The target was the regulatory protein RecX from Pseudoalteromonas.

Target sequence: MTEKEQAKLKNYVLWLLSRQEYSKAQIAKKLAARCEDNEFIEKLILWCEDYGFIDDIRYAESFVRRQINKGLGLMRIKNEAYQKGVSADLVQTIVEELEIDWYLQAQSAYNKKFTNTSSSLDFKEKAKRIRYMSYRGFNHEQIEFAMQTSPSNE

Starting binder: GEEAARRFREEARAILREFRPPGRRRIGVQATYAISQALEVEPGMEEAIREVYQEGSPEQQEVVRAAYEAASSLEGLPFDESVLR

Computed backbone of the complex, before any changes:
Amino acid sequence: MTEKEQAKLKNYVLWLLSRQEYSKAQIAKKLAARCEDNEFIEKLILWCEDYGFIDDIRYAESFVRRQINKGLGLMRIKNEAYQKGVSADLVQTIVEELEIDWYLQAQSAYNKKFTNTSSSLDFKEKAKRIRYMSYRGFNHEQIEFAMQTSPSNE
Amino acid sequence: GEEAARRFREEARAILREFRPPGRRRIGVQATYAISQALEVEPGMEEAIREVYQEGSPEQQEVVRAAYEAASSLEGLPFDESVLR
């Protein structure tokens, strides 16, 4: 790999990282699309890590906090994290450190979505609400808790 | 030239105005990129870097110092902190 090619890749990675944070896997993929020299790519990534420009723990913590703020459940967060190069184990560690109460998370997401009041929910409406909450990543127990303990616009 | 120095100072000052903990690492990367671009273009850009450094608060000065060190490391250049004084 020529010095000119190396300089272009160095500028590219700095430009990427100056605009947003990325996981190591995301940067590796972007660099591999522009360069076949895997040894140089690995050295450049290590340099980025040494200076703190890449930090998967920091990336994952920021990502998980954003997904929690969107009202998502743990299963959805783990699935989306996987697409970003963040392991489910790392997500689990982060949510345990944040002491997330998934039952309260589900309750909050439910109340935010279902604001219209009915004195009782028929079978079709209950099924619709369960499907919505499942797609957001909550498990059965969390969904049941949210539906049973929420005042449902009251 | 003077045009490149002017653009660098404007960009660097804008970067430093957005500085806030804990956003420090992204500001650090932005400053590193700006300095790396400046050093690649012209040999006289060190004076512009020094001017931006000297204008800053102690915390902003540390951002510039660390960015200058990182940019020098990336280019394989020796780092001499006295350039900033």
């Amino acid at each position: 790999m020529t010095e000119k090619e190396q300089a272009k890749l160095k500028n590219y990675v700095l430009w990427l990282l100056s605009r947003q944070e990325y996981s190591k896997a995301q940067i590796a993929k972007k660099l591999a699309a522009r360069c076949e020299d895997n040894e140089f790519i690995e050295k450049l990534i290590l340099w980025c890590e040494d200076y703190g420009f890449i930090d998967d723990i920091r990336y994952a913590e920021s990502f998980v906090r954003r997904q929690i703020n969107k009202g998502l459940g743990l299963m959805r967060i783990k699935n989306e994290a996987y697409q970003k190069g963040v392991s489910a184990d790392l997500v689990q560690t982060i949510v345990e450190e944040l002491e997330i109460d998934w039952y309260l998370q589900a309750q909050s997401a439910y109340n935010k979505k279902f604001t219209n009041t009915s004195s009782s929910l028929d079978f079709k409406e209950k099924a619709k609400r369960i499907r919505y909450m499942s797609y957001r990543g909550f498990n059965h127990e969390q969904i049941e808790f949210a539906m049973q303990t929420s005042p449902s616009n009251e | 030239g003077e045009e490149a120095a002017r653009r660098f100072r404007e960009e660097a000052r804008a970067i430093l105005r957005e500085f806030r903990p804990p956003g420090r690492r992204r500001i650090g990367v932005q400053a590193t990129y700006a300095i790396s671009q400046a050093l690649e273009v012209e040999p006289g850009m060190e004076e512009a870097i020094r001017e931006v450094y000297q204008e800053g608060s102690p915390e902003q000065q540390e951002v510039v110092r660390a960015a200058y060190e990182a940019a020098s490391s990336l280019e394989g250049l020796p780092f001499d902190e006295s350039v900033l004084r």

Every structure and binding effect described here was computed, and none was measured.

We began with Q30S/T32F, which was predicted to bind far worse than the starting design. On the binder's second helix, Gln30 had hydrogen-bonded to the backbone of target Ser18, and Thr32 had rested against target Leu14 and Phe53. The candidate could not be placed reliably, so we had no new contacts to read. A bulky ring at 32 may have crowded the interface, but the two mutations were not separated.

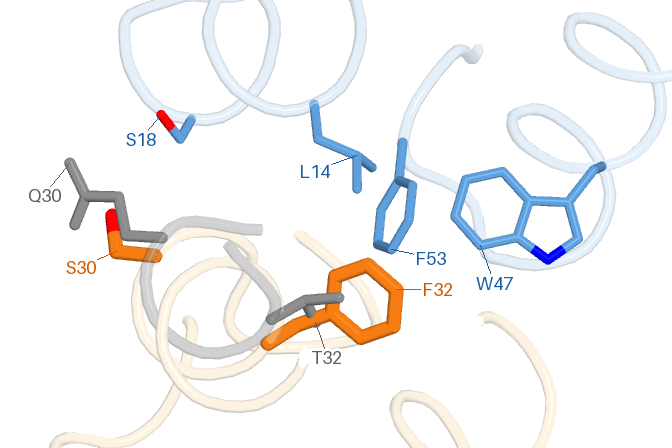
Q30S/T32F near target Leu14, Ser18, Trp47 and Phe53, with old side chains gray, new ones orange and target residues blue. Here and below, any dashes link polar atoms that lie close in one sampled model; the description keeps to bonds found in a majority of the models.

When Q30I was introduced, the modelled complex was about as tight as before. Isoleucine still touched target Ser18 but could not make glutamine's hydrogen bond, which therefore looked dispensable. The starting sequence remained our working design.

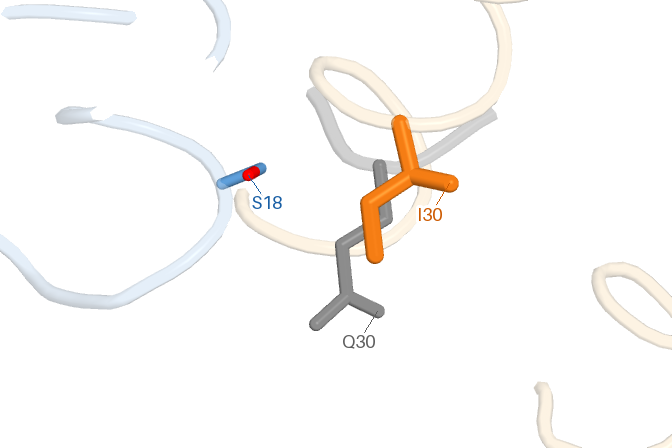
Q30I beside target Ser18.

With R26M/S73I, engagement with the target was expected to be impaired. Met26, on the second helix, lay against target Ser18 and Gln20, which arginine had only grazed. On the fourth helix, however, Ile73 lacked the hydroxyl that had bonded Ser73 to target Trp47 and Tyr51, and it hardly reached either. That loss probably outweighed the gain.

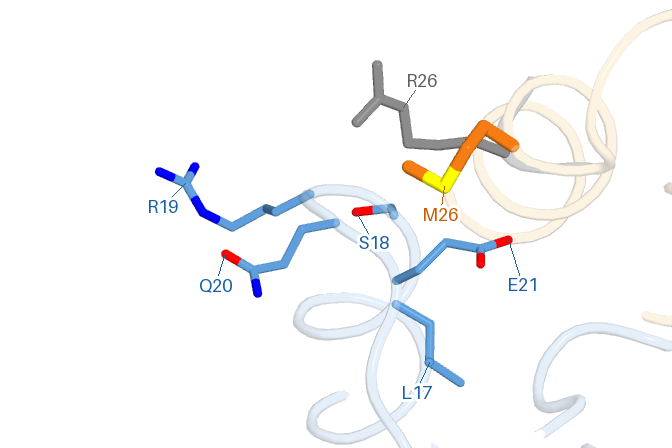
R26M beside the target stretch from Leu17 to Glu21.

According to the prediction, V29I/L74T bound worse than the working design. Ile29, on the second helix, kept valine's contacts with target Leu17, Ser18 and Phe53. Leu74, on the fourth, had nestled against target Lys10, Leu14 and Trp47, whereas the shorter, polar threonine made no lasting contact. Neighbouring Ser73 also let go of target Tyr51, so position 74 was the likelier cause.

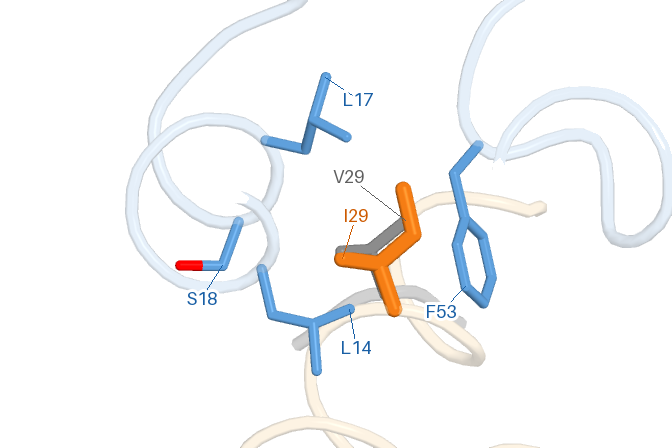
V29I among target Leu14, Leu17, Ser18 and Phe53.

Introducing R25Y/V29N gave a weaker computed complex. Tyrosine removed the like-charge pairing of second-helix Arg25 with target Arg58, but also its salt bridge to target Glu21. Asn29 hydrogen-bonded to the backbone of target Leu17, yet put a polar amide into a largely greasy patch. Either change could have been costly.

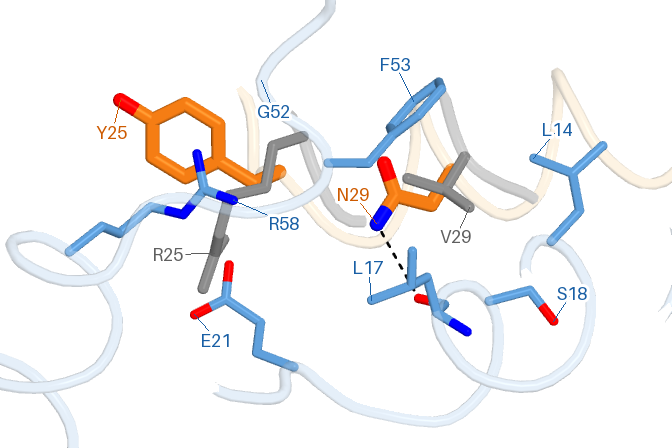
R25Y/V29N near target Leu17, Glu21, Phe53 and Arg58.

If the binder took on V29F alone, its engagement was predicted to be severely impaired. No trustworthy bound arrangement emerged. The space that valine filled between target Leu17, Ser18 and Phe53 was presumably too small for an aromatic ring.

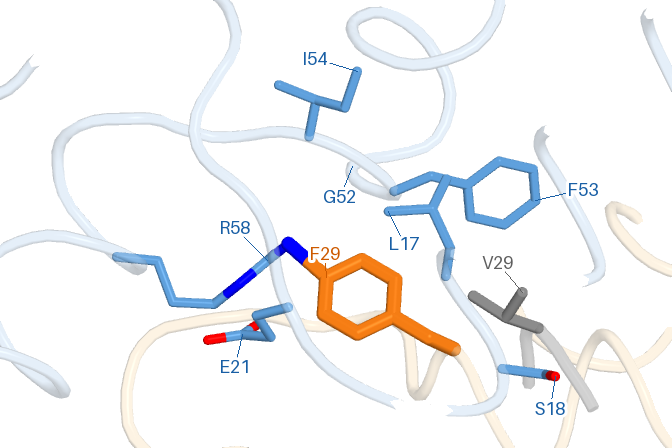
V29F near target Leu17, Ser18 and Phe53.

The prediction had V29I/A70G binding far worse than the working design. Ile29 again kept valine's partners. Ala70, on the fourth helix, had pressed its methyl group against target Trp47 and Tyr51, and glycine scarcely touched them. Glycine also tends to destabilize helices, which made it the more plausible culprit.

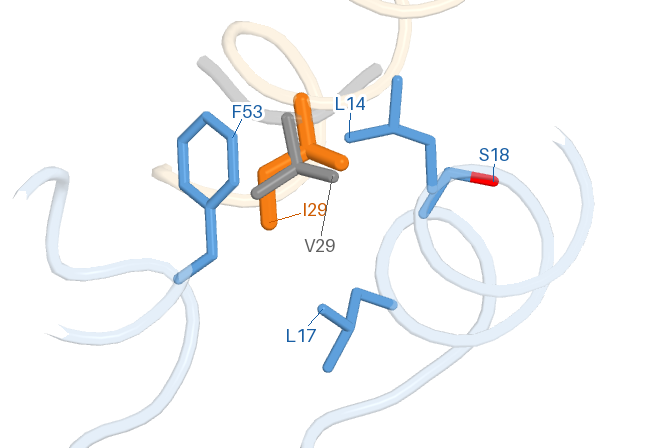
V29I with target Leu14, Leu17, Ser18 and Phe53.

When A70M/L74M was introduced, the modelled complex was much weaker. Met70 traded target Trp47 for Phe53, while Met74 kept its backbone hydrogen bond to target Lys10 but stopped packing against Lys10 and Trp47. Binder Arg25 lost its salt bridge too. Long, flexible side chains seemed a poor fit around the target's tryptophan.

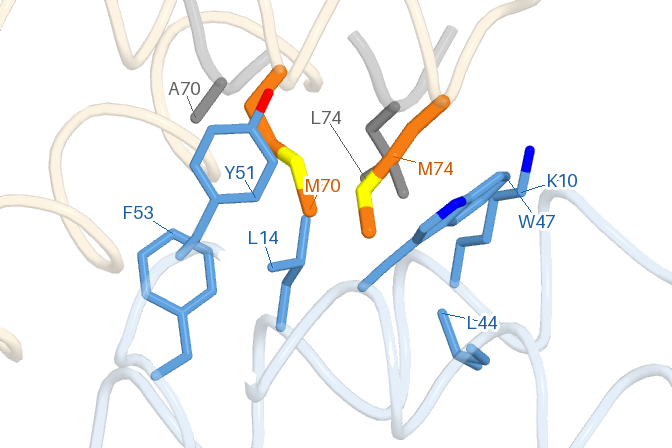
A70M/L74M near target Lys10, Leu14, Trp47, Tyr51 and Phe53.

With V29I/E69R, engagement was expected to be preserved. Ile29 held the same partners, and fourth-helix position 69 only brushed target Tyr51 with either charge. The salt bridge from binder Arg25 vanished at no apparent net cost. We kept the starting sequence.

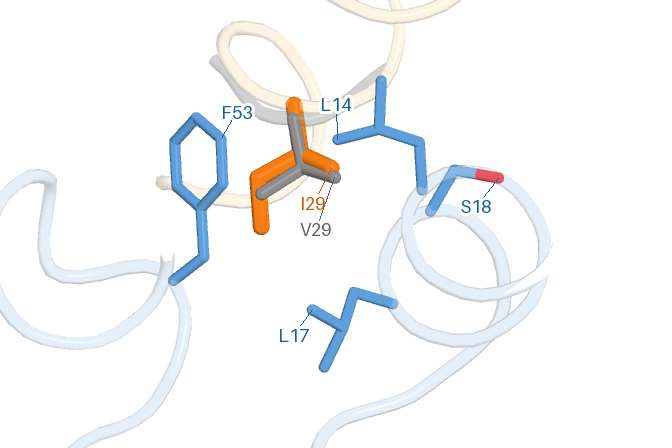
V29I against target Leu14, Leu17, Ser18 and Phe53.

According to the prediction, T32L/S73T bound far worse. Leu32 added target Trp47 to its partners. Thr73 retained both of serine's hydrogen bonds but no longer lay against target Tyr51. Elsewhere in the binder, Leu74 left target Leu14 and Arg25 lost its salt bridge. The extra bulk may have shifted the helices, although these contacts did not fully explain so large a drop.

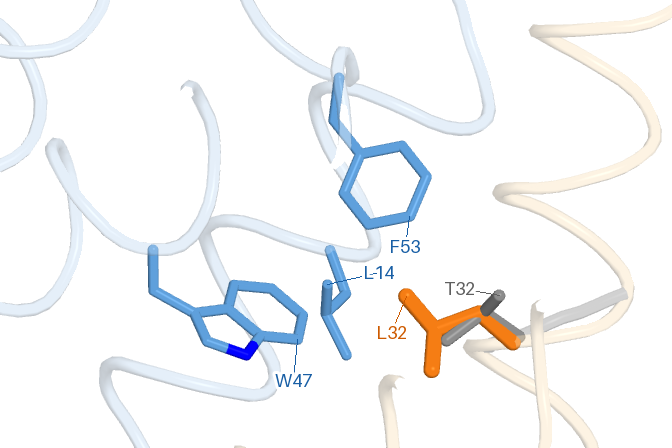
T32L near target Leu14, Trp47 and Phe53.

When F19Y/Y33L was introduced, the computed complex was tighter. Position 19, in a binder loop, had no stable target contact either way. On the second helix, Leu33 kept tyrosine's contacts with target Leu14 and Trp15 and added Asn11. Binder Arg25 and Arg26 gained contacts with target Gln20 and Ser18, respectively, though Leu74 left Leu14. The smaller leucine may have let the helix sit closer, but it was not tested alone. This candidate became the working design.

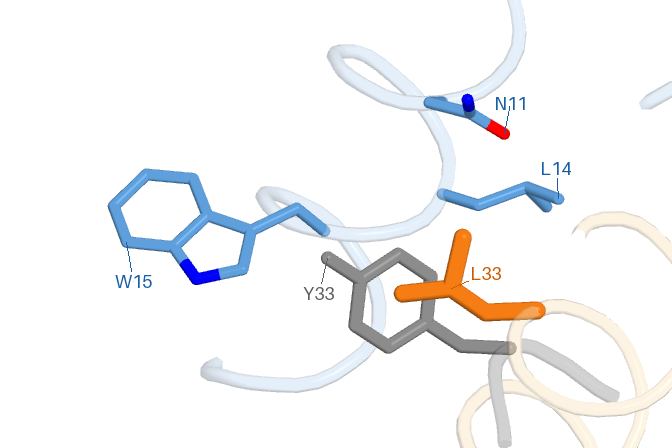
Y33L beside target Asn11, Leu14 and Trp15.

If that design took on V41R/E69R, its engagement was predicted to stay about the same. Position 41, on the second helix, made no persistent target contact, and 69 still only skimmed target Tyr51. Positive charge at these outlying sites seemed to offer nothing, and neither mutation was kept.

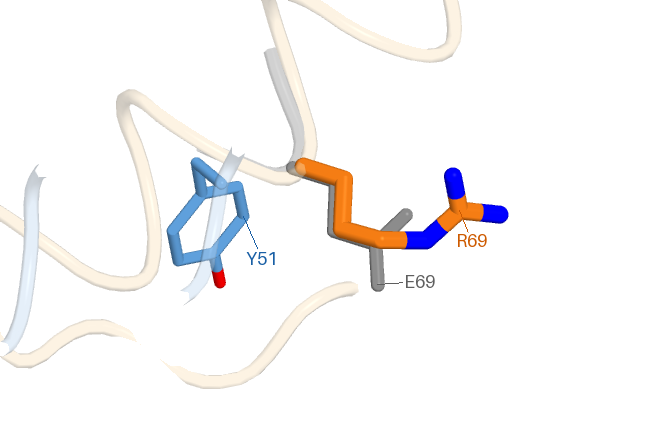
E69R near target Tyr51.

The prediction had E40R binding better than the working design. Glu40, on the second helix, had hardly reached target Ala7 and Asn11. The longer arginine lay against Ala7 and hydrogen-bonded to Asn11, so reach probably mattered. Binder Gln37 also met Asn11, Thr32 met target Trp47, and Glu75 formed a salt bridge with target Lys10, while Arg25 lost its bond to target Gln20. This single mutation earned the credit and was carried forward.

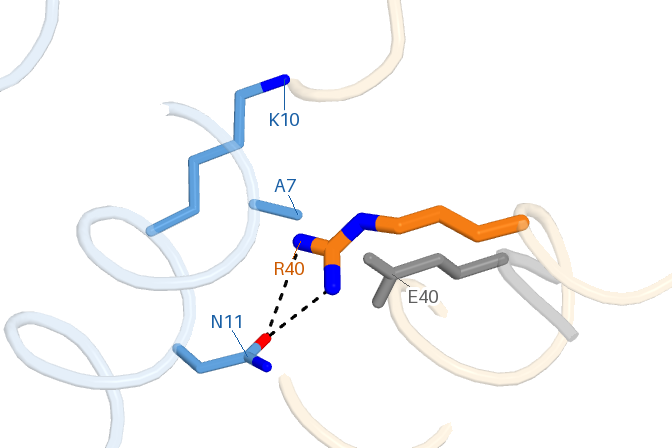
E40R near target Ala7, Lys10 and Asn11.

Introducing V29I/S57T left the modelled complex essentially unchanged in strength. Isoleucine touched target Leu14, Leu17, Ser18 and Phe53, just as valine now did, and loop position 57 made no regular contact. Binder Arg25 lost a hydrogen bond to target Leu17 and its packing against Glu21, and Thr32 left target Trp47. The working design stood.

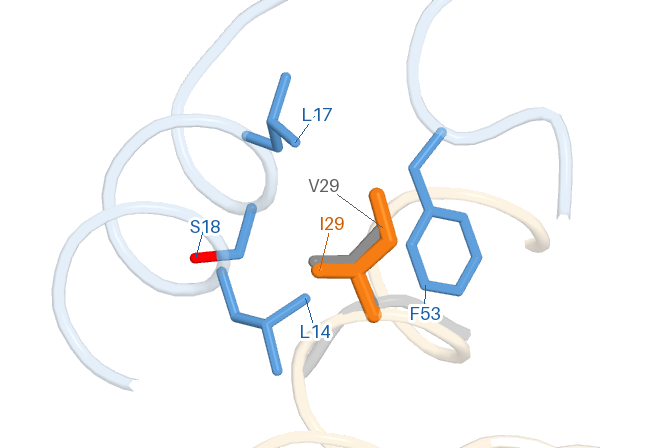
V29I surrounded by target Leu14, Leu17, Ser18 and Phe53.

With G1S/V29I, engagement was expected to be preserved. Neither glycine nor serine at the binder's amino terminus held the target, and Ile29 came with the same losses at binder Arg25 and Thr32. Its extra carbon appeared tolerated but unrewarded, so this pair was also set aside.

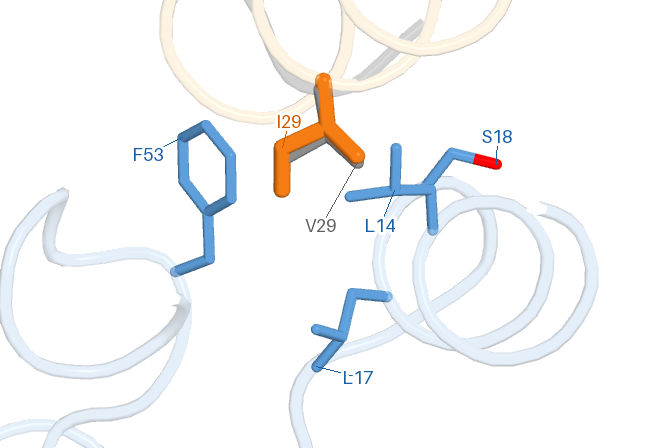
V29I alongside target Leu14, Leu17, Ser18 and Phe53.

According to the prediction, G23V/V29I bound better than the working design. Loop position 23 had no sustained target contact before or after, and the other contact changes matched the previous two candidates, so they did not explain the gain. The comparison pointed toward Val23, perhaps stiffening the loop before the second helix, though it was never tried without Ile29. Both mutations were kept.

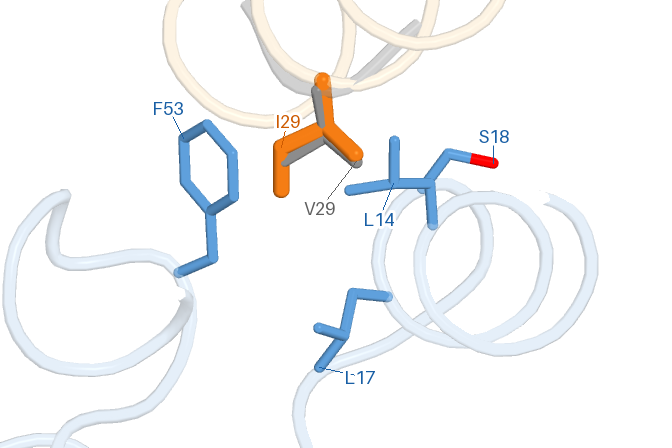
V29I next to target Leu14, Leu17, Ser18 and Phe53.

That left F19Y/G23V/V29I/Y33L/E40R as the best design, with a confidently modelled interface and far better predicted binding than the start.

Final binder: GEEAARRFREEARAILREYRPPVRRRIGIQATLAISQALRVEPGMEEAIREVYQEGSPEQQEVVRAAYEAASSLEGLPFDESVLR

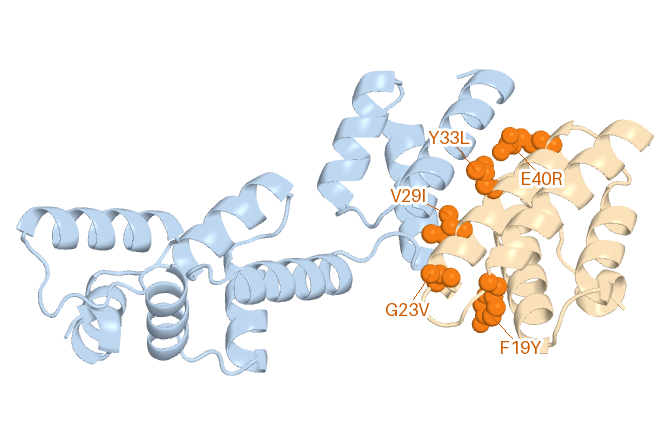
The whole final complex, with the target pale blue, the binder pale orange and side chains that differ from the start as orange spheres.

So what did this target want? The predictions favored two binder helices laid across its hydrophobic patch. On the second helix, they favored valine or isoleucine at 29 against target Leu17 and Phe53, leucine at 33 against Leu14 and Trp15, and arginine at 40 reaching Ala7 and Asn11. On the fourth, they favored small Ala70 and hydrogen-bonding Ser73 against target Trp47 and Tyr51, with Leu74 against Lys10 and Trp47. Binder Arg25 and Glu75 supplied salt bridges to target Glu21 and Lys10, and Val23 may have helped indirectly.

The clearest thing to avoid was phenylalanine at 29. The predictions also disfavored candidates that enlarged Thr32, made position 29 polar, or replaced Ala70, Ser73 or Leu74, although each of those warnings came from paired mutations.